Single substitutions in a minibinder against a Bacillaceae peptidase S9 protein

The target is a Bacillaceae peptidase S9 prolyl oligopeptidase catalytic domain-containing protein, possibly just one domain of it.

Target sequence: MGLMSDPYPSSITHDRYDVYINQDFIGQKYLLTAQESVHDIDEFLKNEGIKEFESYLDGDHYYIKAGENERRAAEVLKVYLQNR

Starting binder: MSEEEEEERAAFRVRIRAKILIVRIRRIIDMLRNPGASEEERREAREYAEKFSYKYSNIYREARPLLRSPYIRRLMEELKSALDLLKRIIASQ

A model of the two together, with the target as the first chain:
Amino acid sequence: MGLMSDPYPSSITHDRYDVYINQDFIGQKYLLTAQESVHDIDEFLKNEGIKEFESYLDGDHYYIKAGENERRAAEVLKVYLQNR
Amino acid sequence: MSEEEEEERAAFRVRIRAKILIVRIRRIIDMLRNPGASEEERREAREYAEKFSYKYSNIYREARPLLRSPYIRRLMEELKSALDLLKRIIASQ
Repeated sequence: MGLMSDPYPSSITHDRYDVYINQDFIGQKYLLTAQESVHDIDEFLKNEGIKEFESYLDGDHYYIKAGENERRAAEVLKVYLQNR
Repeated sequence: MSEEEEEERAAFRVRIRAKILIVRIRRIIDMLRNPGASEEERREAREYAEKFSYKYSNIYREARPLLRSPYIRRLMEELKSALDLLKRIIASQ
């Protein structure tokens, strides 16, 4: 039997995530329906041809490490995140 | 900033915004066509979709001076087609 307790309910989700690229705040992703996810950002970047990046979710903070794609990823996401 | 650079930036914005809306429209279409979706889920999807005509109009206004571009024109046609399909599905329910 596992003794690890989860101090936070597993159903905790956020309707807004602060999004960062390489430590720079880029904007906020709002989830307006149950079908939307903060991970939609990853699929959109890939659709824009930006396939080499890492992402990490920490609470209501979403971090993207884009390496050499930083400038292009930031340009895409600045428009993407302004569009609610 | 040159006029050509401004046009390129506008085309970039239109491309990103149109693609976002296309994805959202298609997800709502899929939800409304899913026989397993609850009535609550269907209602929420329809309420969210009520904003899409306004969003389309905003994107089209930005796209209108750019419609000489075959790429932008085709993208806007795809968006309009998706929106029209969504409206037909909603009207049929």

Nothing here is measured in a lab: every structure and every effect is a computed prediction.

The first design is R24K, with the starting binder as the reference. In helix 1, the binder's Arg24 forms a salt bridge with target Glu36, hydrogen bonds to the Arg84 backbone and sits near the like-charged Lys29. Predicted binding is weaker, so Arg24 stays. Lysine keeps the backbone bond but loses the salt bridge, and binder Ile16 loses target Tyr80. Arginine's broad guanidinium group probably serves two partners more easily.

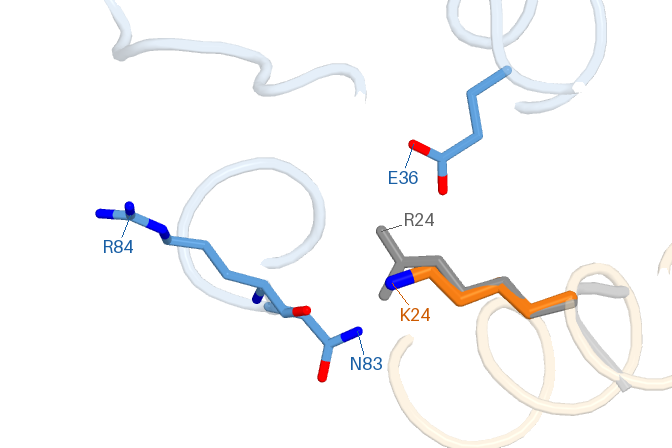
R24K near target Glu36, Asn83 and Arg84, with the old side chain gray, the new one orange and target residues blue. The close-ups each come from a single predicted structure, whose polar contacts are dashed; the description keeps to bonds found in a majority of the models.

R27K makes the same swap a turn along the helix, where the arginine pairs with target Asp40. This is computed to be favorable and becomes the reference. Lys27 keeps the salt bridge and adds a hydrogen bond to the target's Gln35 backbone, suggesting that its compact amine fits this spot better.

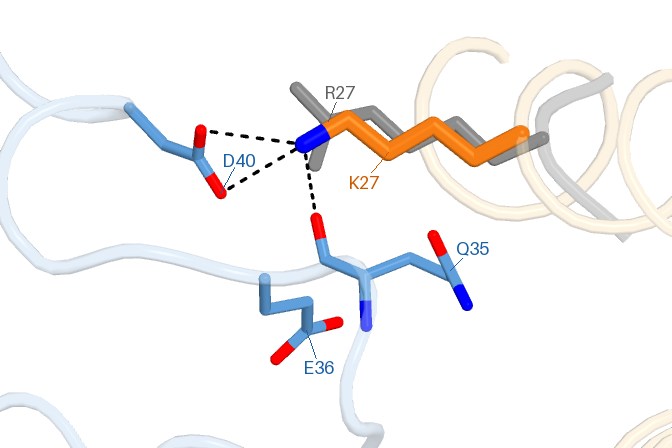
R27K with target Gln35, Glu36 and Asp40.

Y54R replaces a helix 2 tyrosine that has no steady contact with the target. The substitution is predicted to stabilize the complex and is carried forward. Arg54 makes no lasting contact either. Elsewhere, binder Phe52 settles against target Leu32, while binder Tyr48 loses a hydrogen bond to that residue's backbone. These contacts don't clearly explain the gain.

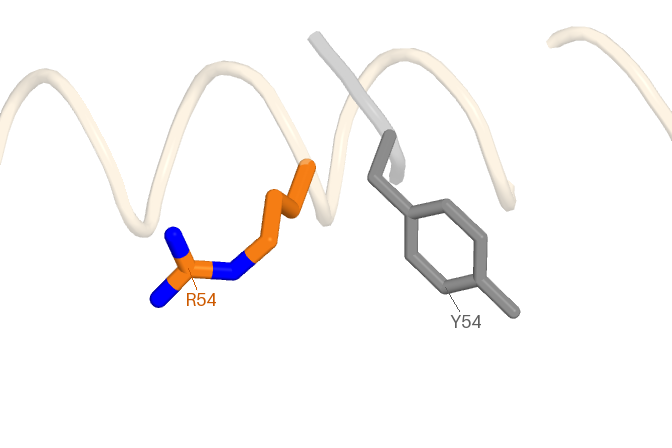
Y54R, with no target residue close enough to draw.

Also in helix 2, Y48V changes a tyrosine resting on Thr33 in a target loop. Predicted binding is stronger, making this the reference. Valine still touches Thr33, binder Glu44 now meets Thr33 and hydrogen bonds to the Ala34 backbone, and binder Arg24 bonds to the target's Tyr30 backbone. The smaller side chain may let the loop sit closer.

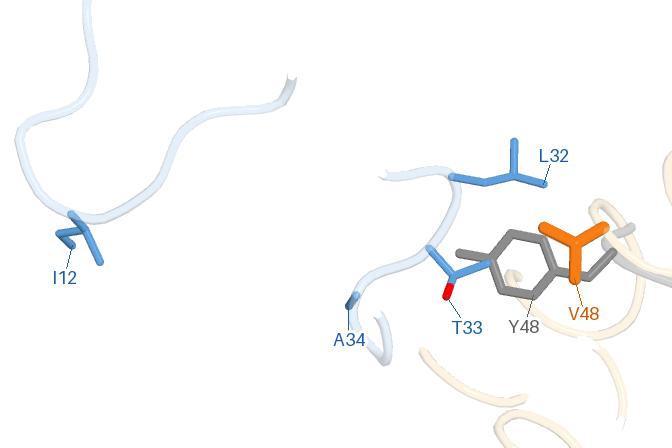
Y48V with target Ile12, Leu32, Thr33 and Ala34.

V23M alters a helix 1 valine that makes no consistent target contact. The computed effect is about neutral, and Val23 is retained. Methionine reaches target Glu43 and Phe44, but the extra packing apparently buys little.

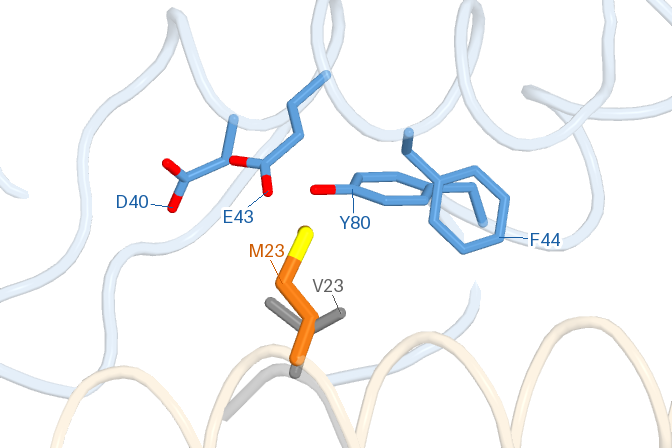
V23M with target Asp40, Glu43, Phe44 and Tyr80.

Next is I16M. The binder's Ile16 lies against Phe44, Glu48, Val79 and Tyr80, spanning two target helices. The substitution is predicted to destabilize the complex badly and is dropped. Methionine loses Tyr80, and binder Arg15 loses its salt bridge to target Glu48, although binder Glu41 gains a hydrogen bond to Gln35. Hydrophobicity alone seems insufficient here, and isoleucine's branched shape probably matters.

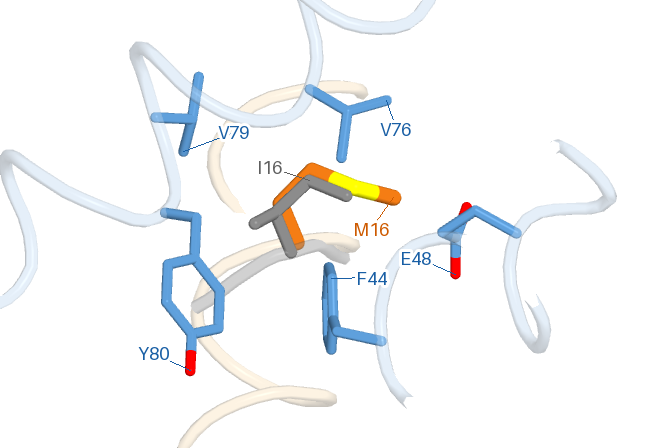
I16M with target Phe44, Glu48, Val76, Val79 and Tyr80.

I16T puts threonine in place of the same isoleucine, among the same target residues. Predicted binding is much weaker, so Ile16 remains. Threonine touches only Phe44 and Val79. The Arg15 salt bridge breaks again, binder Phe12 loses target Glu75, and binder Lys19 comes off target Phe44. Threonine is branched but smaller and polar, so the site likely needs both shape and nonpolar bulk.

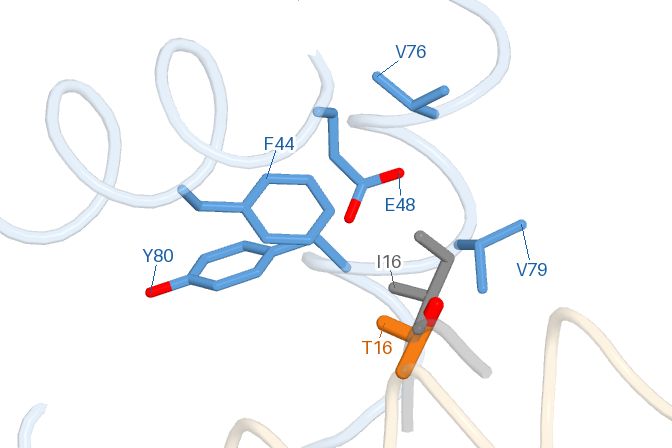
I16T with target Phe44, Glu48, Val76, Val79 and Tyr80.

In R13L, the outgoing helix 1 arginine leans on target Val79. Predicted binding is essentially unchanged, as is the reference. Leucine makes the same contact, presumably doing what arginine's aliphatic stem already does.

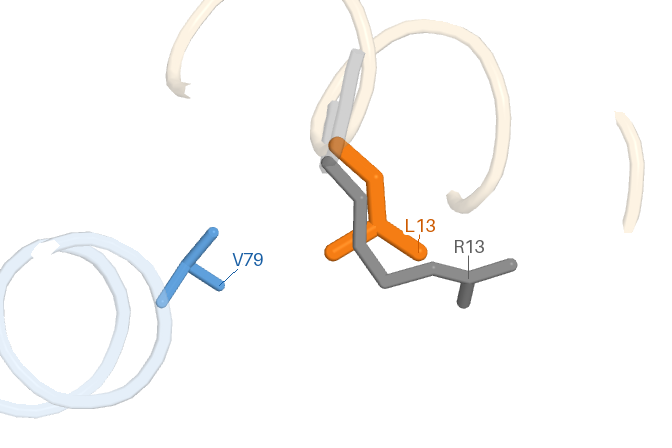
R13L with target Val79.

R24E reverses the charge of binder Arg24, which now packs against target Leu32 and Glu36, pairs with Glu36 and bonds to the Tyr30 backbone, with Lys29 nearby. This is computed to be highly unfavorable and is discarded. Glutamate finds no steady partner and the binder shifts, with its Ile16, Lys27 and Ile28 losing target Tyr80, Gln35 and Thr33, respectively. Repulsion from Glu36 plausibly outweighs any attraction to Lys29. Together with R24K, this points to a need for arginine specifically.

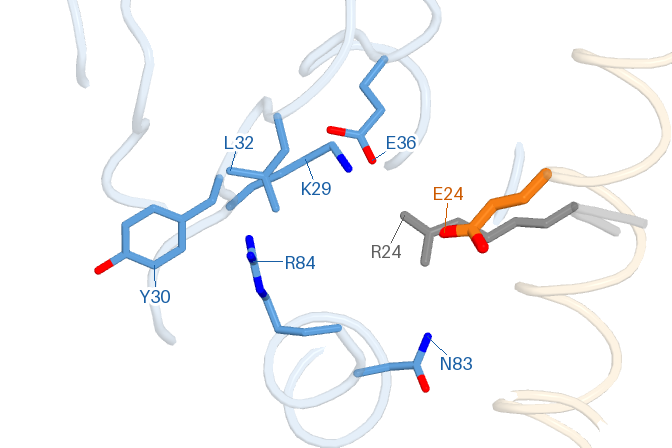
R24E with target Lys29, Tyr30, Leu32, Glu36, Asn83 and Arg84.

V48R changes the binder valine that sits on target Thr33. Predicted binding is far weaker, and the reference keeps Val48. Arginine packs on Leu32 and Thr33 and bonds to the Leu32 backbone, and binder Lys19 gains a hydrogen bond to target Asn47. However, the Arg24 and Glu44 contacts that arrived with valine all vanish. Since tyrosine also trails valine, bulk here probably crowds the loop.

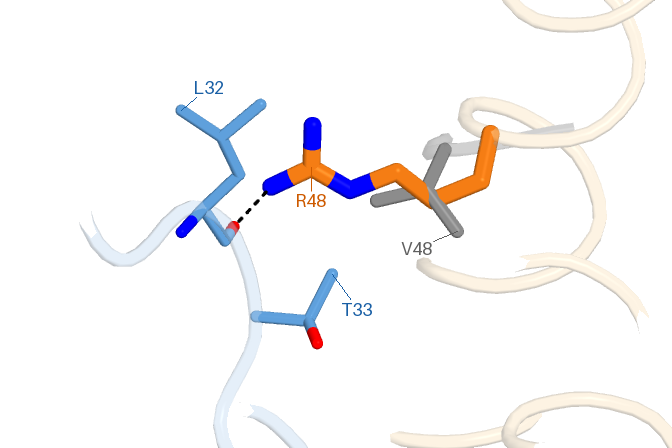
V48R with target Leu32 and Thr33.

R15Q replaces the helix 1 arginine that forms a salt bridge with target Glu48. The change is predicted to destabilize the complex and is not kept. Glutamine, shorter and neutral, makes no stable target contact, so the missing ion pair is the likely cost.

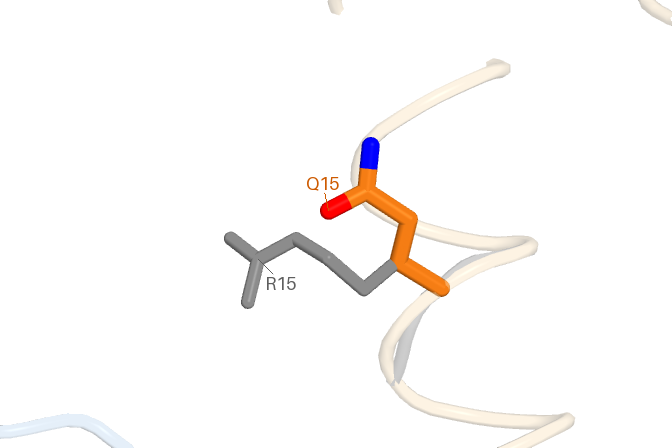
R15Q, with the old binder laid onto the new pose and no target residue close enough to draw.

One turn away, K19L changes a lysine that lies on target Phe44 and also pairs with Glu48. It is computed to be unfavorable, leaving Lys19 in place. Leucine preserves the packing but cannot form the salt bridge, which suggests that lysine's charged tip contributes alongside its carbon chain.

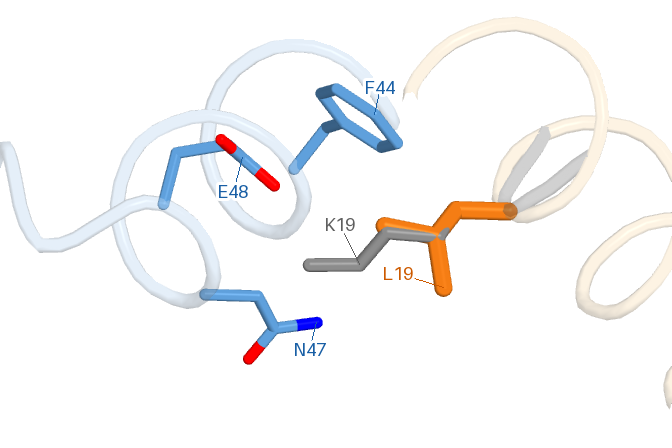
K19L with target Phe44, Asn47 and Glu48.

F12N swaps out a helix 1 phenylalanine covering target Glu75, Val76 and Val79. Predicted binding weakens, so the reference stands. Asparagine only grazes Val79. Binder Ile16 picks up Val76, but binder Lys19 and Ile20 both lose target Phe44. A small polar amide is probably a poor cover for the two valines.

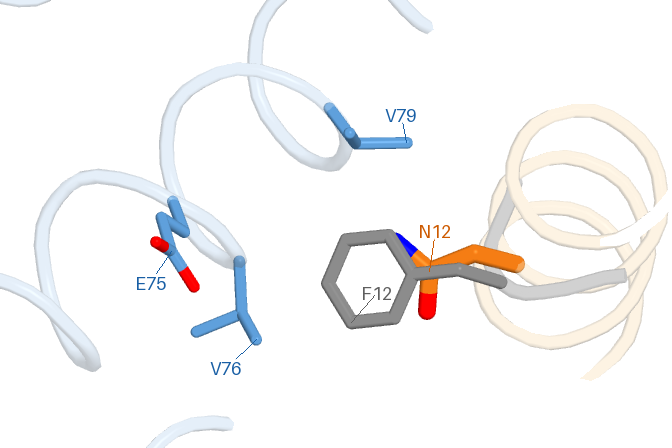
F12N with target Glu75, Val76 and Val79.

In helix 2, K55E replaces a lysine that hydrogen bonds to the backbone of Arg84, the last residue of the target sequence. The computed effect is unfavorable, and Lys55 stays. Glutamate just brushes target Asn83. Its carboxylate cannot donate a hydrogen bond as lysine does, which may account for the drop.

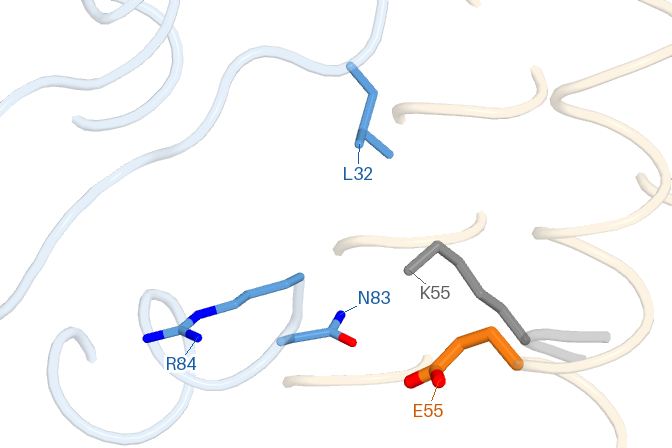
K55E with target Leu32, Asn83 and Arg84.

I20S changes a helix 1 isoleucine packed against target Phe44, Tyr80 and Asn83. It is predicted to stabilize the complex and becomes the reference. Serine keeps Phe44 and Tyr80 but loses Asn83, while binder Ile16 gains target Val76 and binder Arg17 gains Val79. Removing bulk may let the helix seat more snugly.

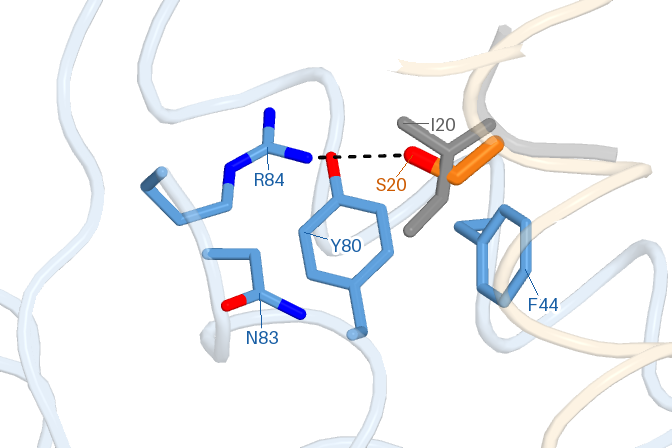
I20S with target Phe44, Tyr80, Asn83 and Arg84.

E44S replaces the binder's helix 2 glutamate that touches target Thr33 and bonds to the Ala34 backbone. Predicted binding stays about level, and the substitution is not adopted. Serine has no steady target contact. Binder Lys27 regains a hydrogen bond to the target's Gln35 backbone, while binder Ile28 loses Gln35. The Glu44 contacts appear dispensable, or else are compensated.

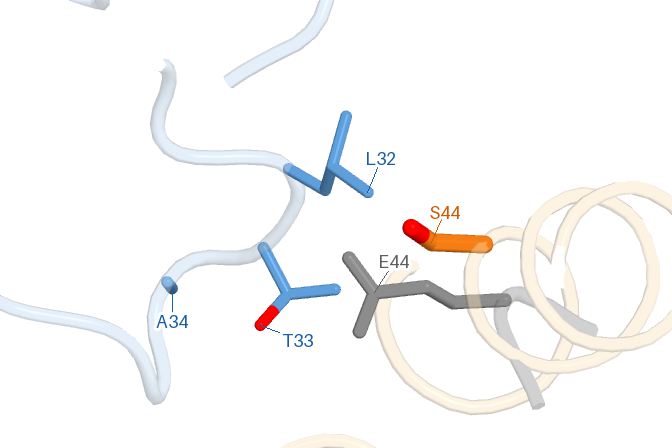
E44S with target Leu32, Thr33 and Ala34.

The best design overall is I20S/R27K/Y48V/Y54R. Its modelled interface is confident, and its predicted binding is much stronger than the starting binder's.

Final binder: MSEEEEEERAAFRVRIRAKSLIVRIRKIIDMLRNPGASEEERREAREVAEKFSRKYSNIYREARPLLRSPYIRRLMEELKSALDLLKRIIASQ

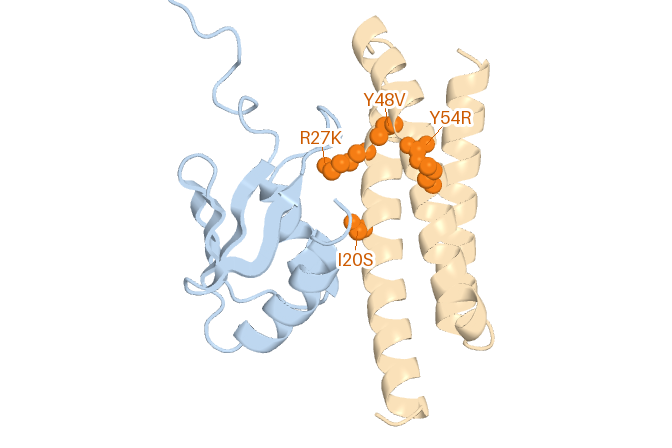
The whole final complex, with the target pale blue, the binder pale orange and side chains that differ from the start as orange spheres.

For this target, the predictions favor a helix that covers the patch formed by its Phe44, Val76, Val79 and Tyr80. Binder Ile16 is the centerpiece, and neither methionine nor threonine can stand in for it. Position 12 prefers phenylalanine to a small polar group, while position 20 does better with serine than isoleucine.

Around that patch, they favor positive side chains facing the target's acids: Arg15 and Lys19 for Glu48, Arg24 for Glu36, and Lys27 for Asp40. The choice of base matters, with arginine preferred at 24 and lysine at 27. On helix 2, valine at 48 suits the target's Thr33 loop. Lysine beats glutamate at 55, though its backbone bond is no longer evident in the final model, and arginine helps at 54 for unclear reasons. Binder positions 13, 23 and 44 tolerate the substitutions tried.

The computed results argue against acids at binder positions 24 and 55, neutralizing 15 or 19, reshaping Ile16, and bulky side chains at 48. Extra contacts alone are no guide, since a smaller residue that leaves its neighbors room can be the better predicted fit.